# Reading a nanobody interface on a tRNA methyltransferase

The target, a tRNA (guanine-N(7)-)-methyltransferase from Myxococcota: MTTPPPIRYGLMARTVPDGDVDLRTLVPGEGPLELEIGFGRGRFLMERARAAPGSRIIGMEIKAKWAHLVEERRAREGITNAVALRADARAVLPRCGPDGCLARVFVLFPDPWWKKRHEKRKVVDETFLDHVARLLAPGGELFVESDVEDRAEGMRERIAAQGSFVIEPCEANPYGARSNREVRADEDGLPIYRVLGRKRA

The starting nanobody: EVQLVESGGGLVQAGGSLRLFCAASGFTVSDYEMAWLRQAPGKRREWVALIRKSGRIKYADSVKDRFTISRDNAKNTVSLQMNSLKPEDTAIYFCARLGGLPNTLWGQGTQVTVSS

Computed backbone of the complex, before any changes:
Amino acid sequence: MTTPPPIRYGLMARTVPDGDVDLRTLVPGEGPLELEIGFGRGRFLMERARAAPGSRIIGMEIKAKWAHLVEERRAREGITNAVALRADARAVLPRCGPDGCLARVFVLFPDPWWKKRHEKRKVVDETFLDHVARLLAPGGELFVESDVEDRAEGMRERIAAQGSFVIEPCEANPYGARSNREVRADEDGLPIYRVLGRKRA
Amino acid sequence: EVQLVESGGGLVQAGGSLRLFCAASGFTVSDYEMAWLRQAPGKRREWVALIRKSGRIKYADSVKDRFTISRDNAKNTVSLQMNSLKPEDTAIYFCARLGGLPNTLWGQGTQVTVSS
């Protein structure tokens, strides 16, 4: 009789702790704190951590497979200023703090909601934006990318309507890091639509 | 069943003009953002002209004021009028229906060669 192979979760992505959460405790260090929502395969999370070694970046991804694979890769590659968490950012952000603790929030190529009808919600909606605005420091940045023009324009309009942001011109990605989707769009020569919201003072 | 077919490419002297056509079948061009892209030898593909569902148009800086994208809803086509052509405009030109990466529909391309 062969013993079943051990379940190997070399480094499983953590969830966000229950109750009120101090986001500053999720990544060690003292640098500016950043949040990527929906990091997918984690290219941006990993590249951003390397491009901004003085910063700390929190990644949240609802899909457990990607969260675990990315956290394992993060650890294997020796990146210490980032964490990949399994989390539904919409569910956890309301209980996250302190207010004004984030320097930047990234929402890159958010999934179209028609793919999962029972989960049909816009990632960038009024409630989400209220919490992002609350968590961003004055002068902090909300950066959004899409490869669909109507989605980008819709997100621009919602960010502008929230009231706490000034929309700034943004023709390029200034963060020294690209998501897998951005790399593929660049390789195919496809347009990328960018929205940069700056949190008012 | 759903496809794009480009035509109108060819050889033209610098300073000349050429008009490309993209015929769509299986869908209505006005329901989508449509694009012309090009790929020069040894270079990455780049979009050069976009026409949105609304009819709003955007051009890459390299072709602005020289190229004009238009769409003919009656014929279900998208066209690219290329004026003041330069040798650096030499490329394979592709028509595309945009809709996010997994949903992009590509034509086979048509060659444009601009001689000096």

The site includes the target's D147–E153 stretch, E171, a helix spanning R181–D188, and G189, L190 and P191 leading into strand residue Y193. It combines many acidic side chains with some nonpolar surface.

Numbering is sequential along each chain, without an antibody scheme, and residues belong to the binder unless marked as the target's. All structures here are computer models, and every binding outcome is a prediction drawn from them. Each design is built on and compared with the baseline, the best design so far.

## The charged contacts and CDR3

The first design is K58R/L101N. In CDR2, K58 forms a salt bridge with target E171. In CDR3, L101 lies against target R181, R184, A185 and L190, and its backbone hydrogen-bonds to target D147. The pair is predicted to bind more weakly. Neither new residue keeps a steady contact, so either loss could be responsible.

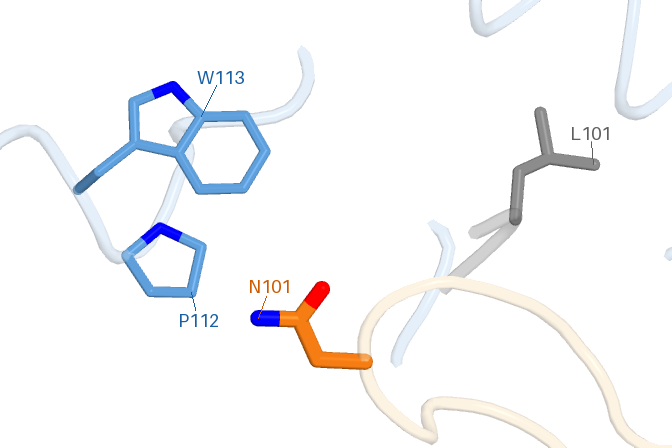
L101N near target P112 and W113, with the old binder laid onto the new pose (old side chain gray, new one orange, target blue). Dashes in these pictures mark polar contacts in a single prediction; the text goes by what most predictions agree on, which may be fewer bonds.

R52K/K53E changes CDR2 residues that form salt bridges with target E149 and D150, respectively. Computed binding goes down sharply, and the model finds no reliable placement for the binder. Glutamate may be repelled by target D150, though its effect is not separated from that of K52.

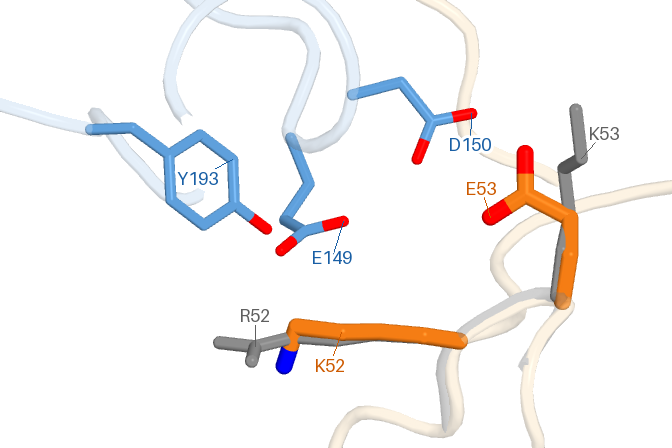
R52K/K53E laid onto the baseline pose, with target E149, D150 and Y193.

G99R/G100N replaces CDR3 glycines: G99 grazes target V148, and G100 grazes target D147 and V148. The design is inferior by the score. Both new residues only brush those target residues, while L101 gains packing on target D147. The contacts do not explain the decline, but losing glycine's flexibility might.

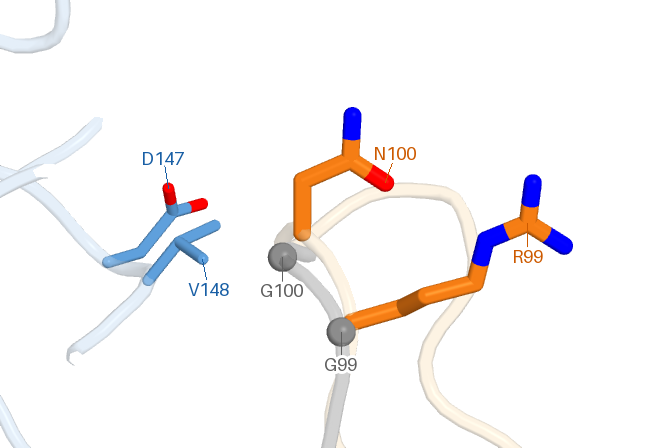
G99R/G100N beside target D147 and V148.

In G99E/P102K, the lightly touching G99 changes along with P102, which has no steady partner. This design is predicted to bind more tightly and becomes the baseline. E99 still only grazes target V148, K102 finds no lasting contact, and framework R45 loses its packing on target D188. The contacts offer no explanation, and neither replacement can be credited alone.

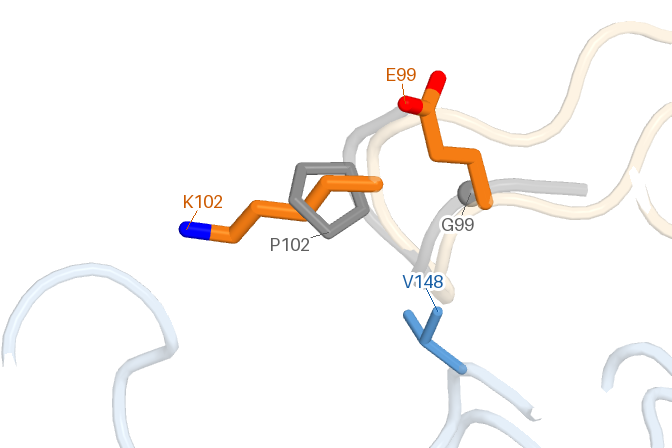
G99E/P102K with target V148.

L101I alters a residue that now rests on target R181 and R184 and retains its backbone bond to target D147. Computed binding is essentially unchanged, so leucine stays. Isoleucine keeps these contacts and adds packing on target D147, A185 and L190. A longer contact list need not mean a better design.

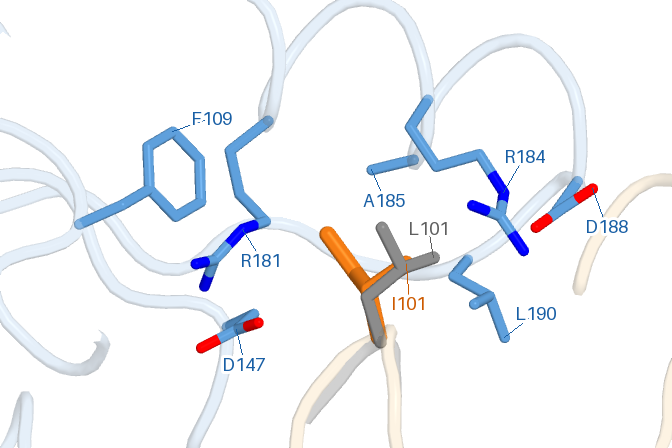
L101I among target D147, R181, R184, A185 and L190.

G100Y puts a ring where glycine skims target D147 and V148. The result is far inferior by the score. Tyrosine does pack on target V148, but its bulk or its more restricted backbone may distort the loop.

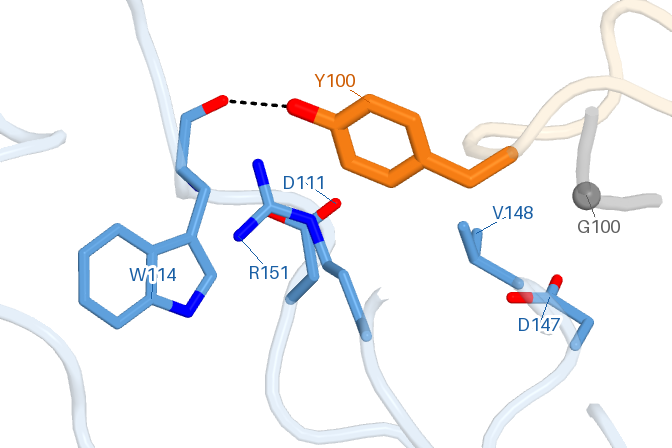
G100Y near target D147, V148 and R151.

## The patch around target P191

L98F enlarges the CDR3 leucine that sits on target P191. Computed binding drops steeply, and the complex has no dependable pose. The rigid ring probably fits poorly in a space that suits leucine.

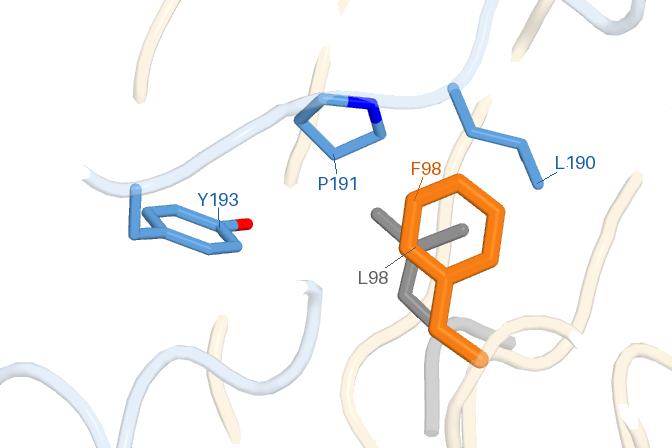
L98F with target L190, P191 and Y193.

CDR2's L50 also rests on target P191, and L50N makes it polar. This design is predicted to bind much more weakly. Asparagine only brushes target Y193, and framework W47 loses both its packing on target P191 and its backbone hydrogen bond with target G189. E33 also ends up near the like charge of target E149. Leucine's nonpolar contact seems to hold the neighboring interface in position.

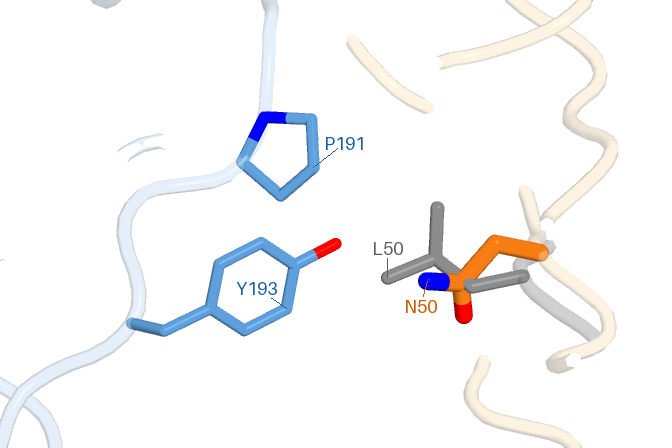
L50N beside target P191 and Y193.

## The surface around target V148

G100R again replaces the glycine lying lightly against target D147 and V148. Computed binding goes down a long way. Arginine forms a salt bridge with target D111, and T104 gains packing on target L190, but the new positive charge sits near target R151 and R181. Repulsion may contribute, although neutral tyrosine also fares badly, which suggests a broader need for glycine's size or flexibility.

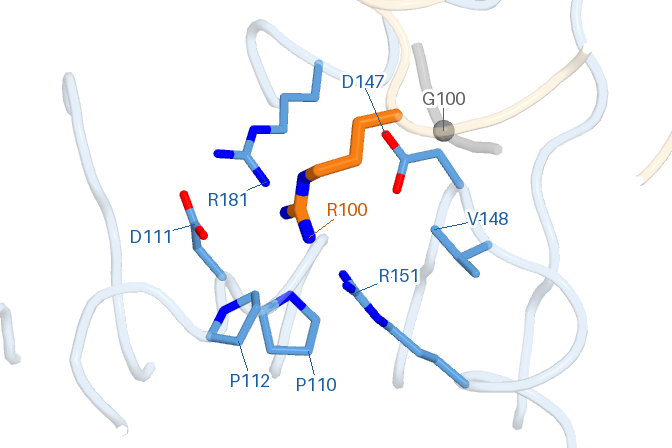
R100 from the G100R replacement among target D111, D147, V148, R151 and R181.

Next door, E99Y replaces a glutamate that just reaches target V148. The score is about level, and E99 stays. Tyrosine packs on target V148 and hydrogen-bonds to target R151 without a net gain, so the position appears tolerant.

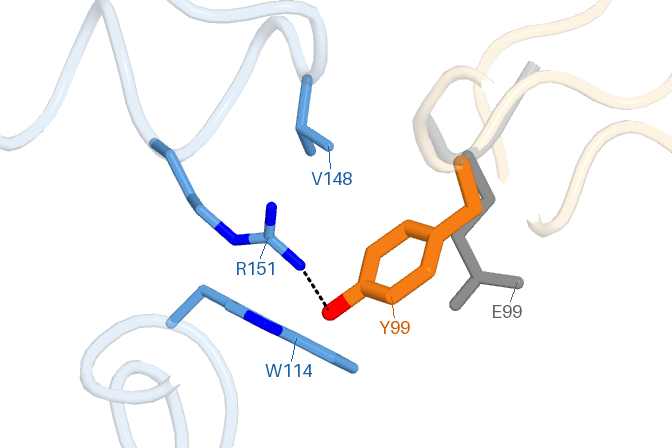
E99Y with target W114, V148 and R151.

## Target E149, Y193 and the helix

R52N/K58N removes positive charges from CDR2, where R52 packs on target E149 and K58 pairs with target E171. The design is predicted to bind far more weakly, with no trustworthy pose. Short, neutral asparagines plausibly give up both packing and attraction to the acidic surface, but their separate effects are unknown.

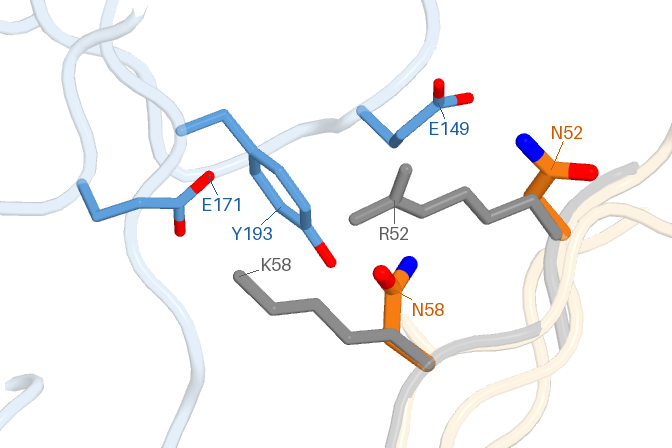
R52N/K58N laid onto the baseline pose, with target E149, E171 and Y193.

L101Y tests a ring at the position that lies on target R181 and R184 and bonds through its backbone to target D147. Computed binding holds steady, and leucine is retained. Tyrosine preserves all these contacts. The nonpolar stems of the target's arginines apparently accept several side-chain shapes.

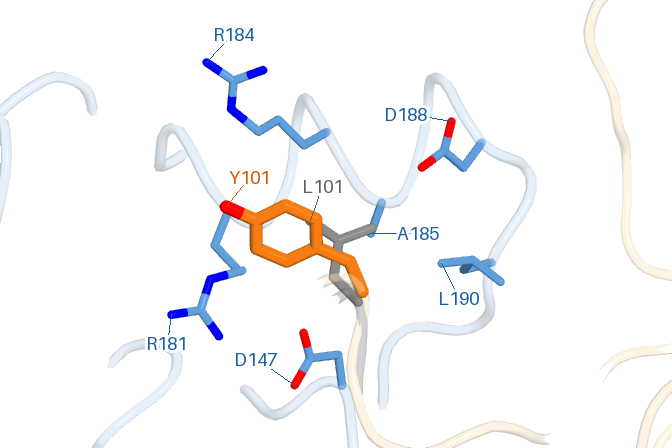
L101Y against target D147, R181 and R184.

E33R/L101I combines the isoleucine at that same helix contact with a charge reversal in CDR1, where E33 hydrogen-bonds to target Y193. It is greatly inferior by the score, and its placement is uncertain. Since L101I alone makes little difference, suspicion falls on E33R.

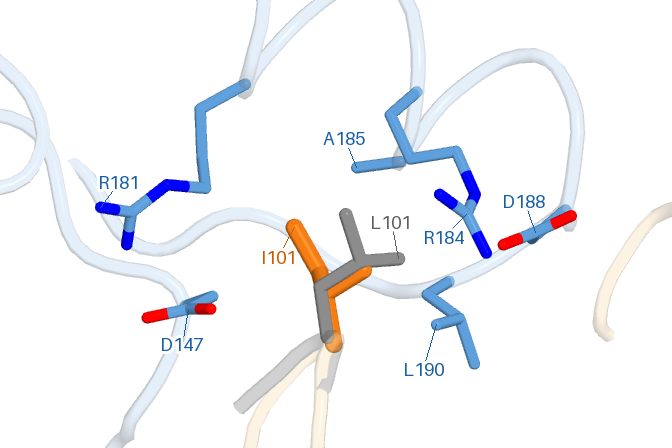
L101I with target D147, R181, R184 and L190.

E33R by itself replaces the same hydrogen-bond partner of target Y193. Computed binding again falls sharply, with no reliable pose, so this replacement suffices for the loss. Arginine is longer and cannot accept a hydrogen bond through its side chain as glutamate does. An acidic target does not welcome positive charge everywhere.

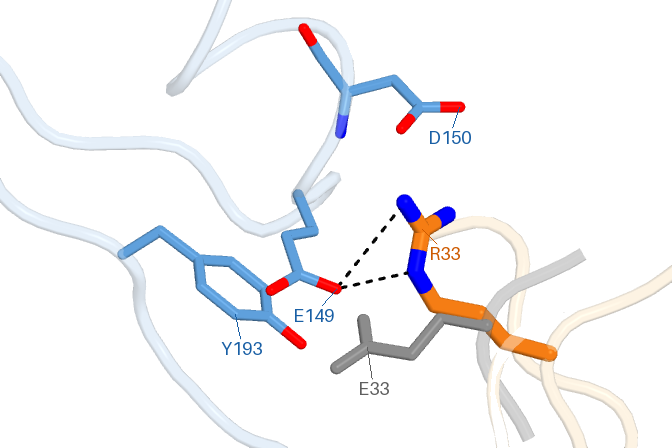
E33R near target E149, D150 and Y193.

R52F exchanges the arginine lying on target E149 for an aromatic residue. The design is superior by the score and becomes the baseline. Phenylalanine packs on both target E149 and Y193, and L50 now reaches target Y193 too. A continuous nonpolar surface seems more useful here than a charge.

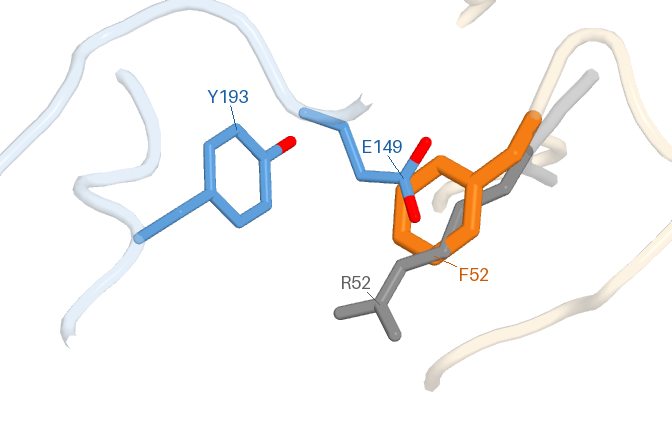
R52F beside target E149 and Y193.

## The nonpolar patch and its rim

L50V/L98N changes both leucines on target P191, of which L50 also contacts target Y193. The pair is predicted to bind more weakly. Valine only grazes those partners, N98 hydrogen-bonds to the backbone of target D147, and L101 loses packing on target L190. E33 gains a bond to the backbone of target E149, and framework L37 packs on target G189. These gains apparently cannot repay the thinner nonpolar cover, though the blame cannot be divided between the replacements.

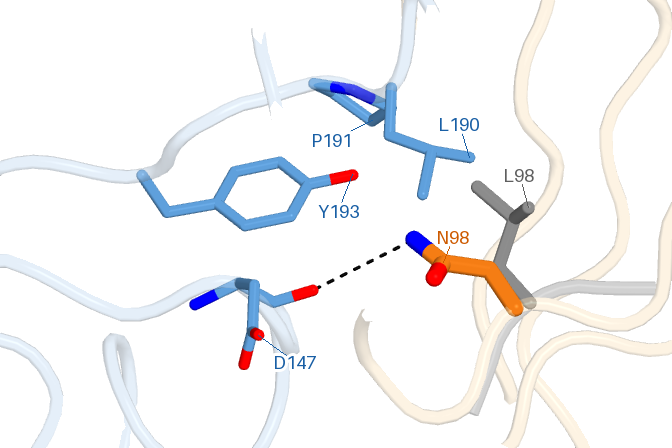
L98N with target D147, L190, P191 and Y193.

L98F returns, now alongside F52, again replacing the leucine on target P191. Computed binding goes down heavily. This time phenylalanine is seen packing on target L190 and P191, so the contacts alone do not explain the loss. The same result on both baselines suggests a poor fit for the ring.

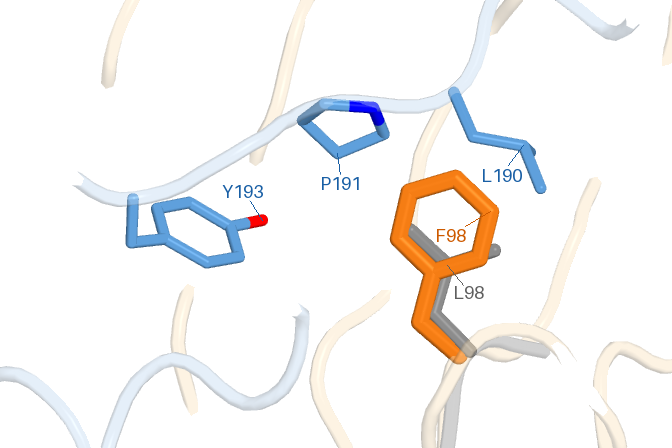
L98F against target L190, P191 and Y193.

R56N removes a CDR2 arginine that forms a salt bridge with target E149. The score hardly moves, and R56 is kept. Asparagine has no steady contact, so the bridge appears dispensable, perhaps because water competes for both charges.

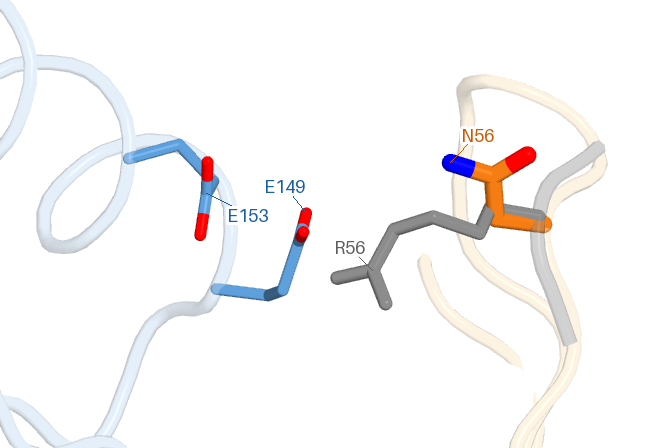
R56N near target E149 and E153.

## What the target asks of a binder

The best design carries R52F/G99E/P102K. It has a confidently modeled interface and is predicted to bind much more tightly than the starting nanobody.

Its sequence: EVQLVESGGGLVQAGGSLRLFCAASGFTVSDYEMAWLRQAPGKRREWVALIFKSGRIKYADSVKDRFTISRDNAKNTVSLQMNSLKPEDTAIYFCARLEGLKNTLWGQGTQVTVSS

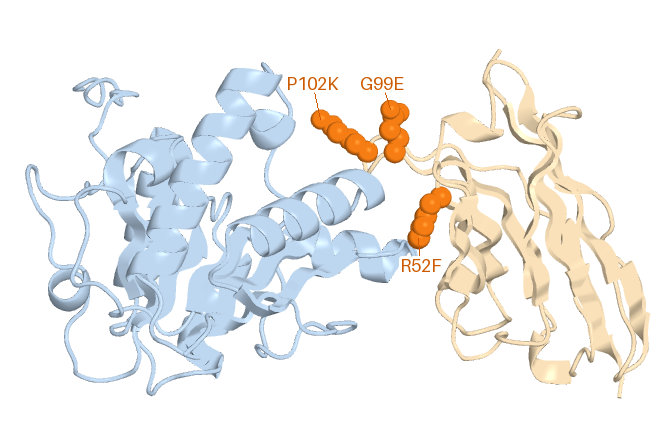
The final complex, with the target pale blue, the binder pale orange and the side chains changed from the start as orange spheres.

The predictions favor a close-fitting nonpolar center: leucines at 50 and 98 on target P191, and phenylalanine at 52 against target E149 and Y193. Framework W47 and W106 extend this surface over target L190, and W47 bonds through its backbone to target G189, though neither is varied here.

Around that center, they favor glutamate at 33 to hydrogen-bond with target Y193, and glycine at 100. Position 101 accepts leucine, isoleucine or tyrosine against the target helix, each keeping the backbone bond to target D147. Lysines at 53 and 58 pair with target D150 and E171 and are sensible to retain, although they are only changed in combinations. E99/K102 is favored as a pair, while positions 56 and 99 each allow some freedom.

The models argue against arginine at 33, asparagine at 50, phenylalanine at 98 and large side chains at 100. On this target, they reward preserving the fit around its P191 and Y193 more than adding contacts elsewhere.